# Designing an antibody against a staphylococcal LysR family regulator

The target was a LysR family HTH-type transcriptional regulator from Staphylococcus, possibly a single domain of it: MKIIQLEYFLAIVKYNSFTKAAQFLHISQPSLTATIKKMEADLGYDLFTRSTKDIKITEKGIQFYRYASELVSTISIHDGKNV

The starting antibody Fv, numbered sequentially along each chain, was: VH: EVQLVQSGPELKKPGASVKVSCKASGYDFNDFGVNWVRQAPGQGLEWMGWIDTDTGVPTYADDFKGRFVFSLDTSVSTAYLQISSLKAEDTAVYYCERMADESNWGQGTLVTVSS VL: DIQVTQSPSSLSASVGDRVTITCITSTDIDDFLNWYQQKPGKVPKLLISGASELQPGVPSRFSGSGSGTDFTLTISSLQPEDVATYYCLQDYRGIFTFGQGTKVEIK

Predicted complex (target, then binder):
């Protein structure tokens, strides 16, 4: 699990959208989708459902969000700046 | 359903300008950035840059900083590529493409620059 | 901008042959490399994203591998309909770069 994967996951949650997150991250949506699929394979569970146009975070995704948020928040505090 | 329809071919002289349009339909235009890709005759694909359709902020590849300008008119769901001070080496097909899982390319616009 | 070197520039193979195309990047791009197929007179089509993720509807004879700086597209058994030019595209950190392309032909 790499930091860039955590950042990408957090962006999708923030924007509630793969497409808007991809724009924000300055990557293609296929690359963002591939990143999330690889994270889900490594975790052994889905972070999002994709049964409609809208994404939905799963229960496991919400649990993972807490870990990801805490880790990124800790890194930001140690850097001494919030930007 | 999703379509990117580009303006027709252009024949120009060196030193002129051209504006290529890319009209999107079948989706929320502001949800996807627009890439611009060039392909000179018999040559490979070159990524020129992209424009964020939420903010309107363009990003250019190094080789396309200068005479190439991306813009939007969100009221008509259209992206534009303007090329100024045209050179013979600008002769190419110019594609727009949205950044989506379902790859959607415009049909391409041939710009020919000839003395 | 990140440099991408694709090889070979062209190749000719028989139906059923295994075909390998490589892309090498000037810096570590993790797995943010995509593969496109462009048939003559057509717009490019995405085959593989994230180095190895096959797109829906793409035949399983296509596969991708690699991470870091070295990436490979493999066609396990070349078919007549695979005659095309293939491009890799890196999309790491907001500036994209195509490889120069590989023209694949049948002998």
């Amino acid at each position: 699990m790499k930091i860039i994967q955590l950042e990408y996951f957090l962006a999708i949650v923030k924007y509630n959208s793969f497409t808007k997150a991809a724009q924000f991250l300055h990557i293609s949506q296929p690359s963002l989708t591939a990143t999330i699929k690889k994270m889900e394979a490594d975790l052994g569970y889905d972070l999002f459902t994709r049964s409609t146009k809208d994404i939905k975070i799963t229960e496991k995704g919400i649990q993972f969000y807490r870990y990801a948020s805490e880790l990124v928040s800790t890194i930001s505090i140690h850097d001494g700046k919030n930007v | 359903e999703v379509q990117l329809v580009q303006s027709g071919p252009e024949l120009k002289k060196p030193g002129a300008s051209v504006k290529v349009s890319c009209k999107a339909s079948g989706y929320d235009f502001n949800d996807f950035g627009v890439n611009w890709v060039r392909q000179a005759p018999g040559q490979g694909l070159e990524w020129m840059g992209w424009i964020d359709t939420d903010t309107g902020v363009p990003t250019y590849a190094d080789d396309f900083k200068g005479r190439f300008v991306f813009s939007l008119d969100t009221s008509v769901s259209t992206a534009y590529l303007q090329i100024s001070s045209l050179k013979a080496e600008d002769t190419a097909v110019y594609y727009c493409e949205r950044m989506a899982d379902e790859s959607n390319w415009g049909q391409g616009t041939l710009v020919t620059v000839s003395s | 901008d990140i440099q991408v070197t694709q090889s070979p520039s062209s190749l000719s193979a028989s139906v059923g042959d295994r075909v390998t195309i490589t892309c090498i990047t000037s810096t570590d791009i993790d797995d943010f490399l995509n593969w496109y197929q462009q048939k003559p007179g057509k717009v490019p089509k995405l085959l593989i994203s994230g180095a190895s993720e096959l797109q829906p509807g793409v035949p399983s004879r296509f596969s991708g591998s690699g991470s870091g700086t070295d990436f490979t597209l493999t066609i396990s058994s070349l078919q007549p309909e695979d005659v095309a030019t293939y491009y890799c595209l890196q999309d790491y950190r907001g500036i994209f770069t195509f490889g120069q392309g590989t023209k694949v032909e049948i002998k």

All structures and effects on binding described here were computed, and none was measured.

## CDR-L2 and the VH loops

Round 1 changed VH alanine 100 to serine and VL glutamate 53 to isoleucine. The alanine had grazed target Gln29 and Pro30, and the glutamate had rested against target Ala34. In the model, the pair seemed favorable to binding, and the variant became the incumbent. Ser100 remained peripheral, while Ile53 packed against target Ala34 and Lys38. A branched hydrocarbon may suit that helical surface, but neither substitution was tested alone.

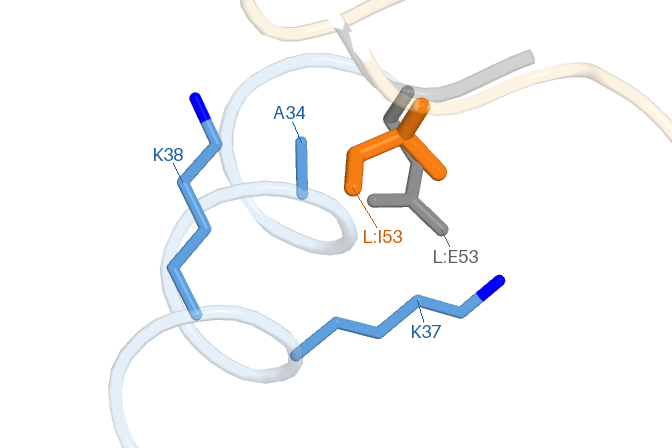
VL glutamate 53 to isoleucine near target Ala34, Lys37 and Lys38, with the old side chain gray, the new one orange and target residues blue. Dashes in these pictures mark polar contacts in a single prediction; the text goes by what most predictions agree on, which may be fewer bonds.

Round 2 changed VH phenylalanine 32, which lay against target Thr19, to tyrosine. This probably made no difference to predicted binding and was not kept. The ring still met Thr19, and its hydroxyl found no evident partner. Elsewhere, VH Thr53 lost a hydrogen bond to target Gln23, and VH Met99 lost its packing with target Ser28.

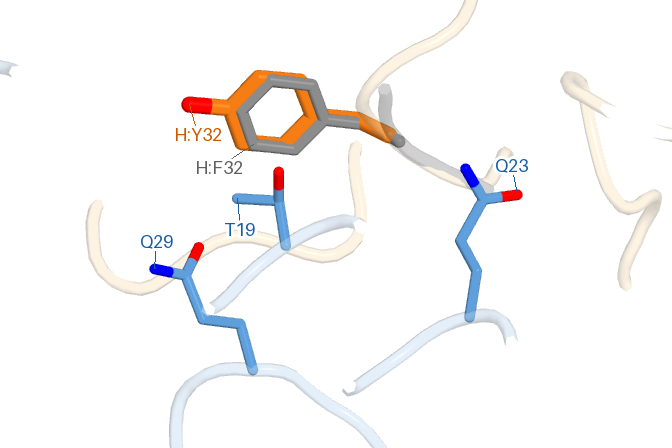
VH phenylalanine 32 to tyrosine, with target Thr19, Gln23 and Gln29.

Round 3 changed VH methionine 99, the CDR-H3 residue against Ser28, to aspartate. The variant was predicted to associate more readily and became the incumbent. Asp99 packed against target Ser28 and Gln29 and hydrogen-bonded to the Gln29 backbone. VL Asp91 also gained packing with Ser28, although VH Gly33 lost a backbone bond to target Gln23. Gln29 begins a helix, where exposed backbone NH groups often welcome a short acceptor, which may explain the gain.

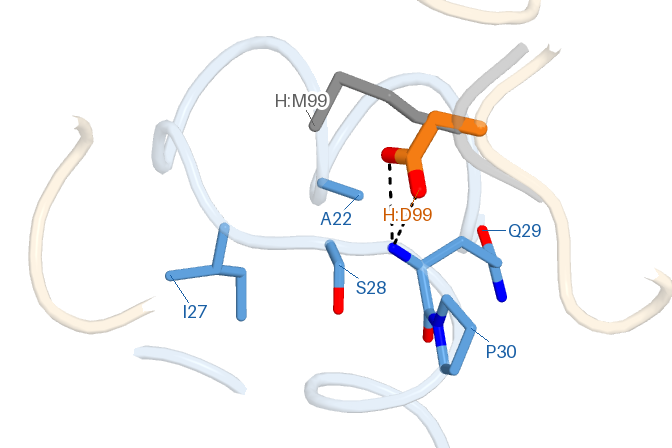
VH methionine 99 to aspartate, with target Ile27, Ser28 and Gln29.

Round 4 changed VH tryptophan 50 to asparagine and VH aspartate 101 to leucine. The tryptophan had covered target Gln23 and His26; the aspartate had packed against and hydrogen-bonded to target Gln29 and Thr33. The computed verdict was destabilizing, so the incumbent stayed. Asn50 made no lasting contact. Leu101 packed against target Gln29, Pro30 and Thr33, but bonded to Gln29 only through its own backbone. Losing either the aromatic surface or the carboxylate could have been responsible.

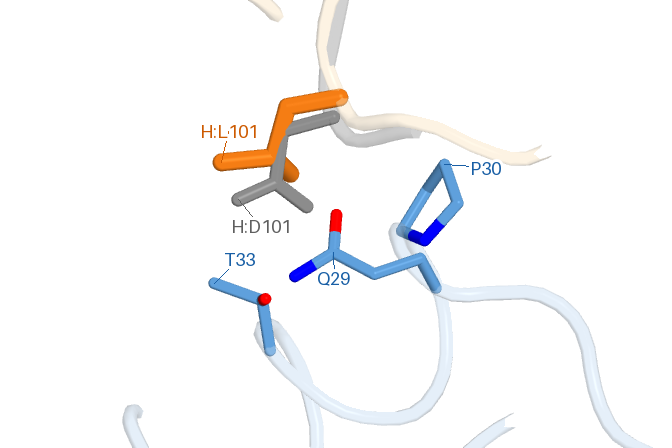
VH aspartate 101 to leucine, with target Gln29, Pro30 and Thr33.

Round 5 changed VH aspartate 54, which skimmed target Gln23, to alanine, and VH aspartate 99, beside Ser28 and Gln29, to glutamate. Placed in the incumbent, these appeared unfavorable to modelled binding and were dropped. Ala54 stayed marginal. Glu99 kept the bond to the Gln29 backbone but stopped packing against that residue. The longer chain may have fitted poorly, though its effect was not isolated.

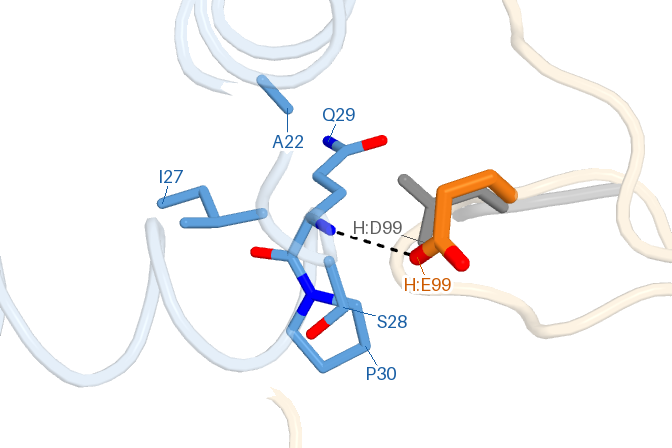
VH aspartate 99 to glutamate, with target Ser28, Gln29 and Pro30.

Round 6 changed VH asparagine 30 to threonine and VH glycine 33 to alanine. The asparagine's backbone had hydrogen-bonded to target Gln23, which the glycine only brushed. The pair probably left predicted binding unchanged and was not retained. Thr30 lost the bond while Ala33 packed against Gln23, so a loss and a gain may have cancelled.

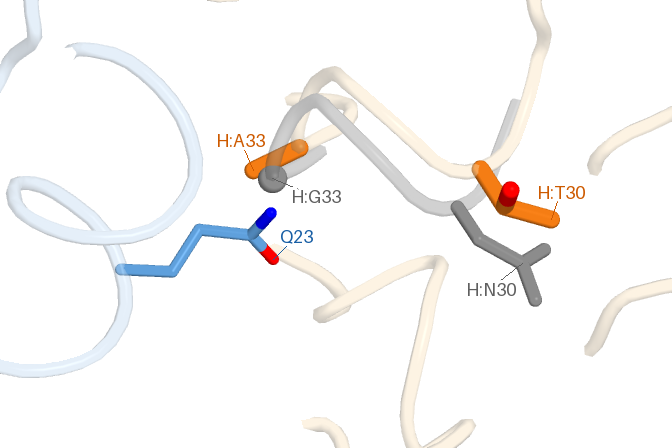
VH asparagine 30 to threonine and glycine 33 to alanine, with target Gln23.

## The VL aromatic residues

Round 7 changed VL phenylalanine 96, set against target Ile27 and Ser28, to tryptophan. The variant was expected to associate less readily than the incumbent and was discarded. Trp96 packed only against Ser28, and VL Asp91 lost its own packing there. The larger ring presumably disturbed the fit around this target loop.

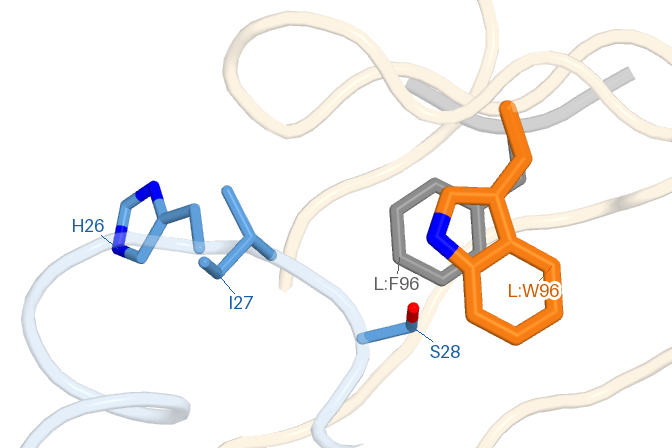
VL phenylalanine 96 to tryptophan, with target His26, Ile27 and Ser28.

Round 8 changed VL phenylalanine 32 to asparagine, replacing a ring that contacted target Ile4, Tyr8 and Ser31. The prediction judged this destabilizing, and phenylalanine stayed. Asn32 made only glancing contacts, although VL Asp91 gained a bond to the target Ser28 backbone. A small amide probably could not cover the hydrophobic patch formed by Ile4 and Tyr8.

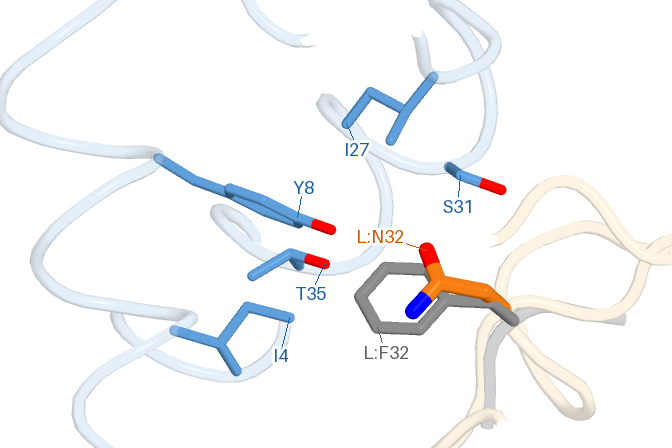
VL phenylalanine 32 to asparagine, with target Ile4, Tyr8 and Ser31.

## CDR-H3 and the second CDRs

Round 9 changed VH aspartate 99, bonded to the target Gln29 backbone, to histidine. This seemed strongly unfavorable to predicted binding and was rejected. His99 lost the bond and scarcely reached target Ser28 or Gln29. Histidine can form hydrogen bonds, but its bulky ring apparently could not adopt the necessary geometry here.

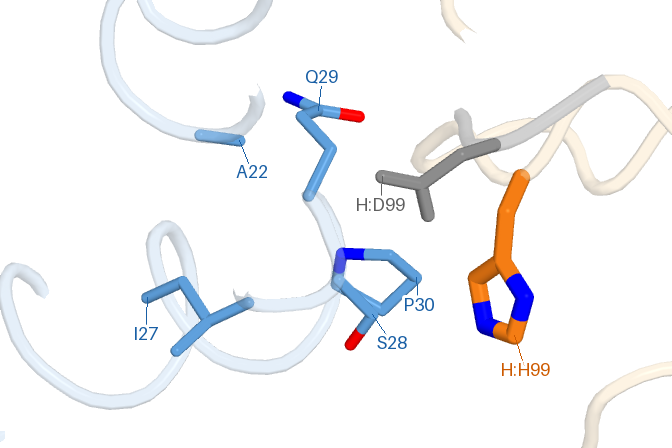
VH aspartate 99 to histidine, with target Ile27, Ser28 and Gln29.

Round 10 changed VL serine 52, at the fringe of target Lys38, to aspartate. It probably had no effect on computed binding, and the incumbent stood. Asp52 did form a salt bridge with Lys38. Exposed ion pairs often barely repay the cost of displacing water, which may be why this one added nothing.

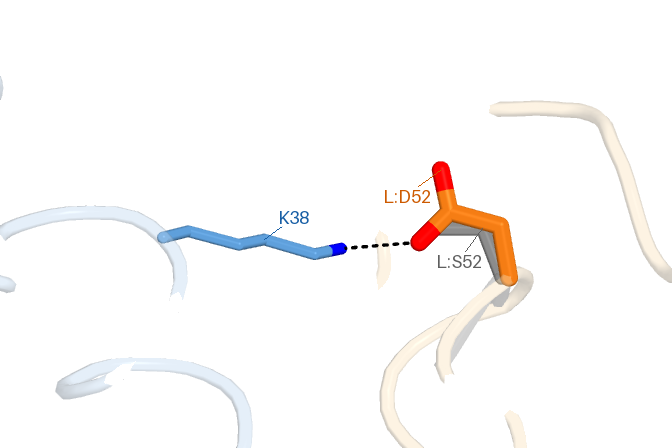
VL serine 52 to aspartate, with target Lys38.

Round 11 changed VH threonine 53 to serine and VH aspartate 99 to serine. The threonine's backbone had bonded to target Gln23, and the aspartate to the target Gln29 backbone. The variant was predicted to associate less readily and was set aside. Ser53 added a side-chain bond to Gln23, but Ser99 lost its bond and touched the target only lightly. Serine may have been too short at position 99, although the pairing left this uncertain.

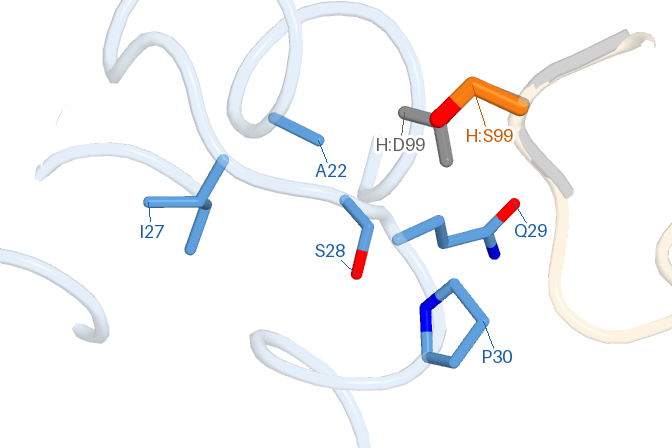
VH aspartate 99 to serine, with target Ile27, Ser28 and Gln29.

## Around target Ser28 and Ser31

Round 12 changed VL phenylalanine 32 to arginine and VL aspartate 91 to serine. The ring had lain on target Ile4, Tyr8 and Ser31, and the aspartate had hydrogen-bonded to target Ser28 and Ser31. The modelled verdict was severely destabilizing, and both were dropped. The antibody could not be placed reliably, so new contacts could not be read. Putting a charge on the hydrophobic patch while removing a polar anchor was a plausible cause.

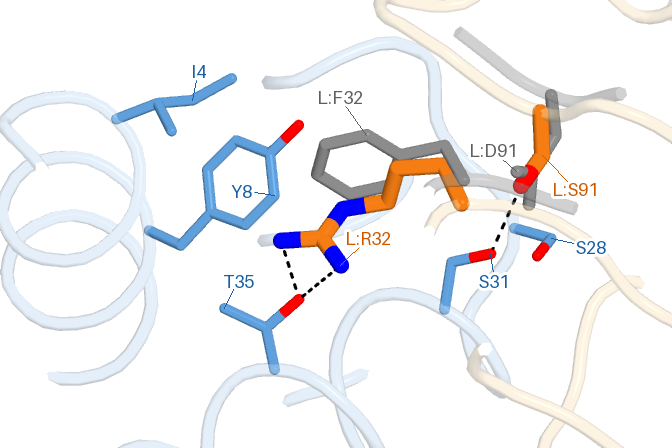
VL phenylalanine 32 to arginine and aspartate 91 to serine, with target Ile4, Tyr8, Ser28 and Ser31.

Round 13 changed VH phenylalanine 32, against target Thr19, to tyrosine, and VH aspartate 99, against target Ser28 and Gln29, to asparagine. Together they appeared favorable to predicted binding, and the variant became the incumbent. Tyr32 still met Thr19. Asn99 bonded to the backbones of target Ile27 and Gln29, and VL Ser49 gained a bond to the target Pro30 backbone. An amide can donate as well as accept hydrogen bonds, which may suit this loop. Tyrosine alone had been neutral in round 2, pointing toward asparagine, but that test used an earlier incumbent.

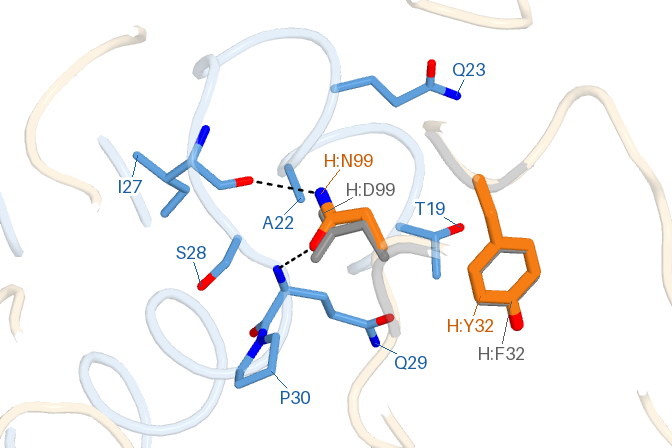
VH aspartate 99 to asparagine and phenylalanine 32 to tyrosine, with target Thr19, Ile27, Ser28 and Gln29.

Round 14 changed VL serine 49 to tryptophan and VL aspartate 91 to leucine. The framework serine had packed against and bonded to target Pro30, while the aspartate had bonded to target Ser28 and Ser31. The pair probably impaired modelled binding severely and was rejected. No trustworthy binding arrangement emerged. Crowding at Pro30, a nonpolar group facing the serines, or both could have been the cause.

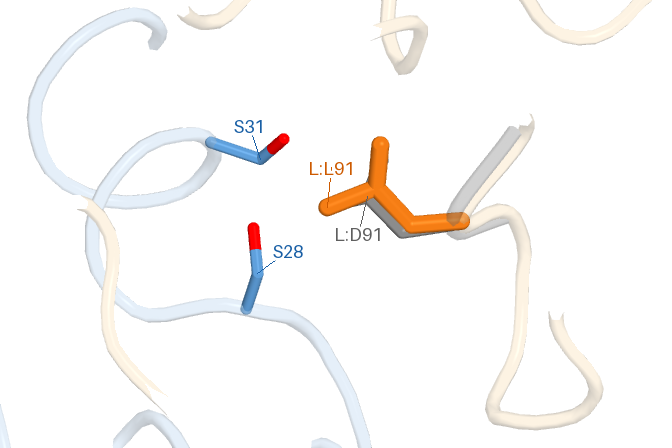
VL aspartate 91 to leucine, with the variant laid onto the earlier design's pose beside target Ser28 and Ser31.

Round 15 changed only VL aspartate 91, the partner of those target serines, to serine. This variant was expected to associate less readily and was not kept. Ser91 retained a bond to Ser31 but lost its bonding and packing with Ser28. The carboxylate apparently spanned the site in a way a short hydroxyl could not.

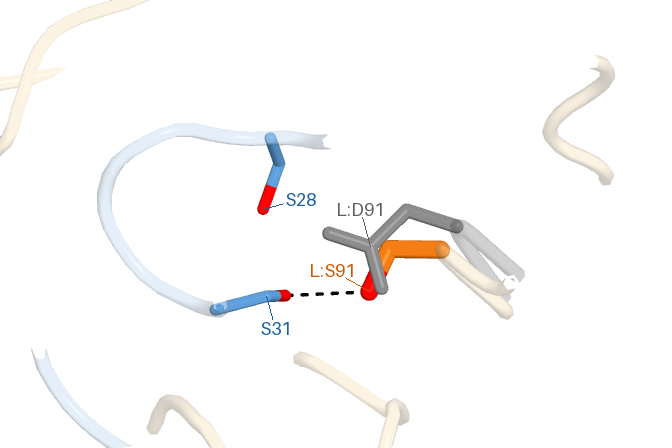
VL aspartate 91 to serine, with target Ser28 and Ser31.

## CDR-H2, CDR-H3 and CDR-L1

Round 16 changed VH valine 57, which had no persistent target contact, to glutamate. The computed verdict was neutral, and valine stayed. Glu57 made no lasting contact either, so the position was probably too remote to matter.

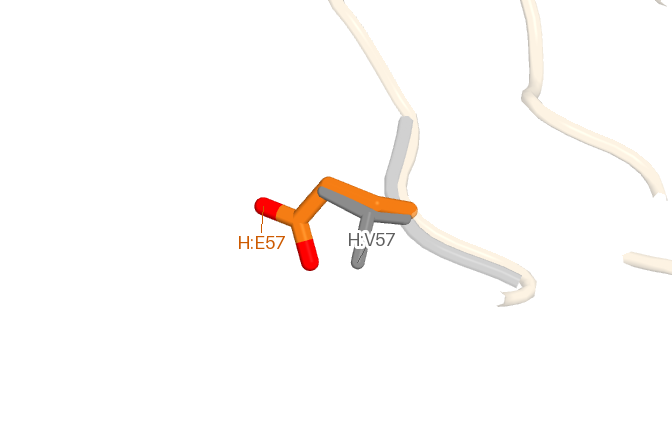
VH valine 57 to glutamate, with no target residue close enough to be drawn.

Round 17 changed VH asparagine 99 to aspartate and VL aspartate 30 to asparagine. The former had bonded to the target Ile27 and Gln29 backbones; the latter had packed against target Lys2 and formed a salt bridge with it. The pair seemed unfavorable to predicted binding and was dropped. Asp99 lacked the Ile27 bond, and Asn30 offered Lys2 only a hydrogen bond. Either loss could have contributed.

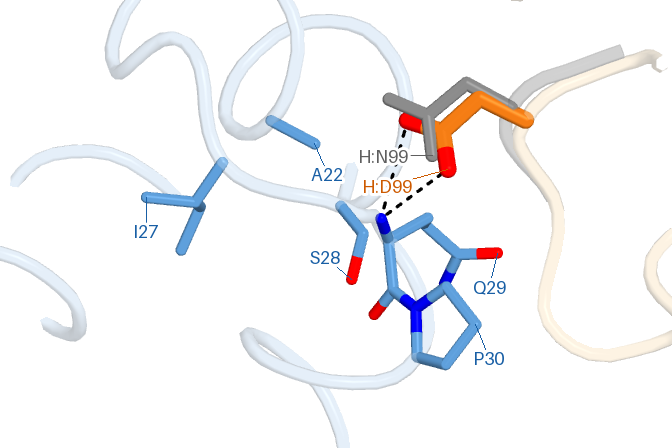
VH asparagine 99 to aspartate, with target Ile27, Ser28 and Gln29.

## The interface as a whole

The best design came from round 13 and carried VH Tyr32, Asn99 and Ser100 with VL Ile53. It was predicted to bind far better than the starting antibody, with moderate confidence in the modelled interface.

Its sequence was: VH: EVQLVQSGPELKKPGASVKVSCKASGYDFNDYGVNWVRQAPGQGLEWMGWIDTDTGVPTYADDFKGRFVFSLDTSVSTAYLQISSLKAEDTAVYYCERNSDESNWGQGTLVTVSS VL: DIQVTQSPSSLSASVGDRVTITCITSTDIDDFLNWYQQKPGKVPKLLISGASILQPGVPSRFSGSGSGTDFTLTISSLQPEDVATYYCLQDYRGIFTFGQGTKVEIK

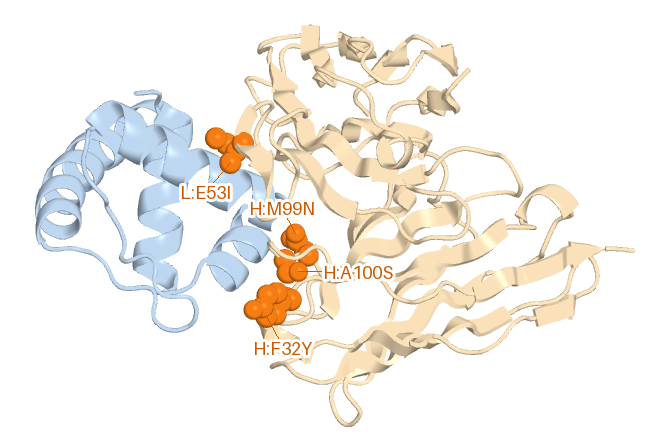
The final complex, with the target pale blue, the binder pale orange and side chains that differ from the start as orange spheres.

The predictions favored compact polar side chains facing the target stretch from Ile27 to Ser31: asparagine or aspartate at VH 99, and aspartate at VL 91. Around these, they favored phenylalanine at VL 32 over target Ile4 and Tyr8, and at VL 96 against target Ile27 and Ser28. Paired substitutions gave less direct support for VL Ile53 against target Ala34 and Lys38, VH Trp50 against Gln23 and His26, VH Asp101 at Gln29 and Thr33, VL Ser49 at Pro30, and VL Asp30 at Lys2.

They argued against histidine at VH 99, and less clearly against glutamate or serine there. They also disfavored enlarging VL 96, replacing the VL 32 ring with a polar group, and removing the VL 91 carboxylate. Extra negative charge at VL 52 or VH 57 brought no predicted benefit.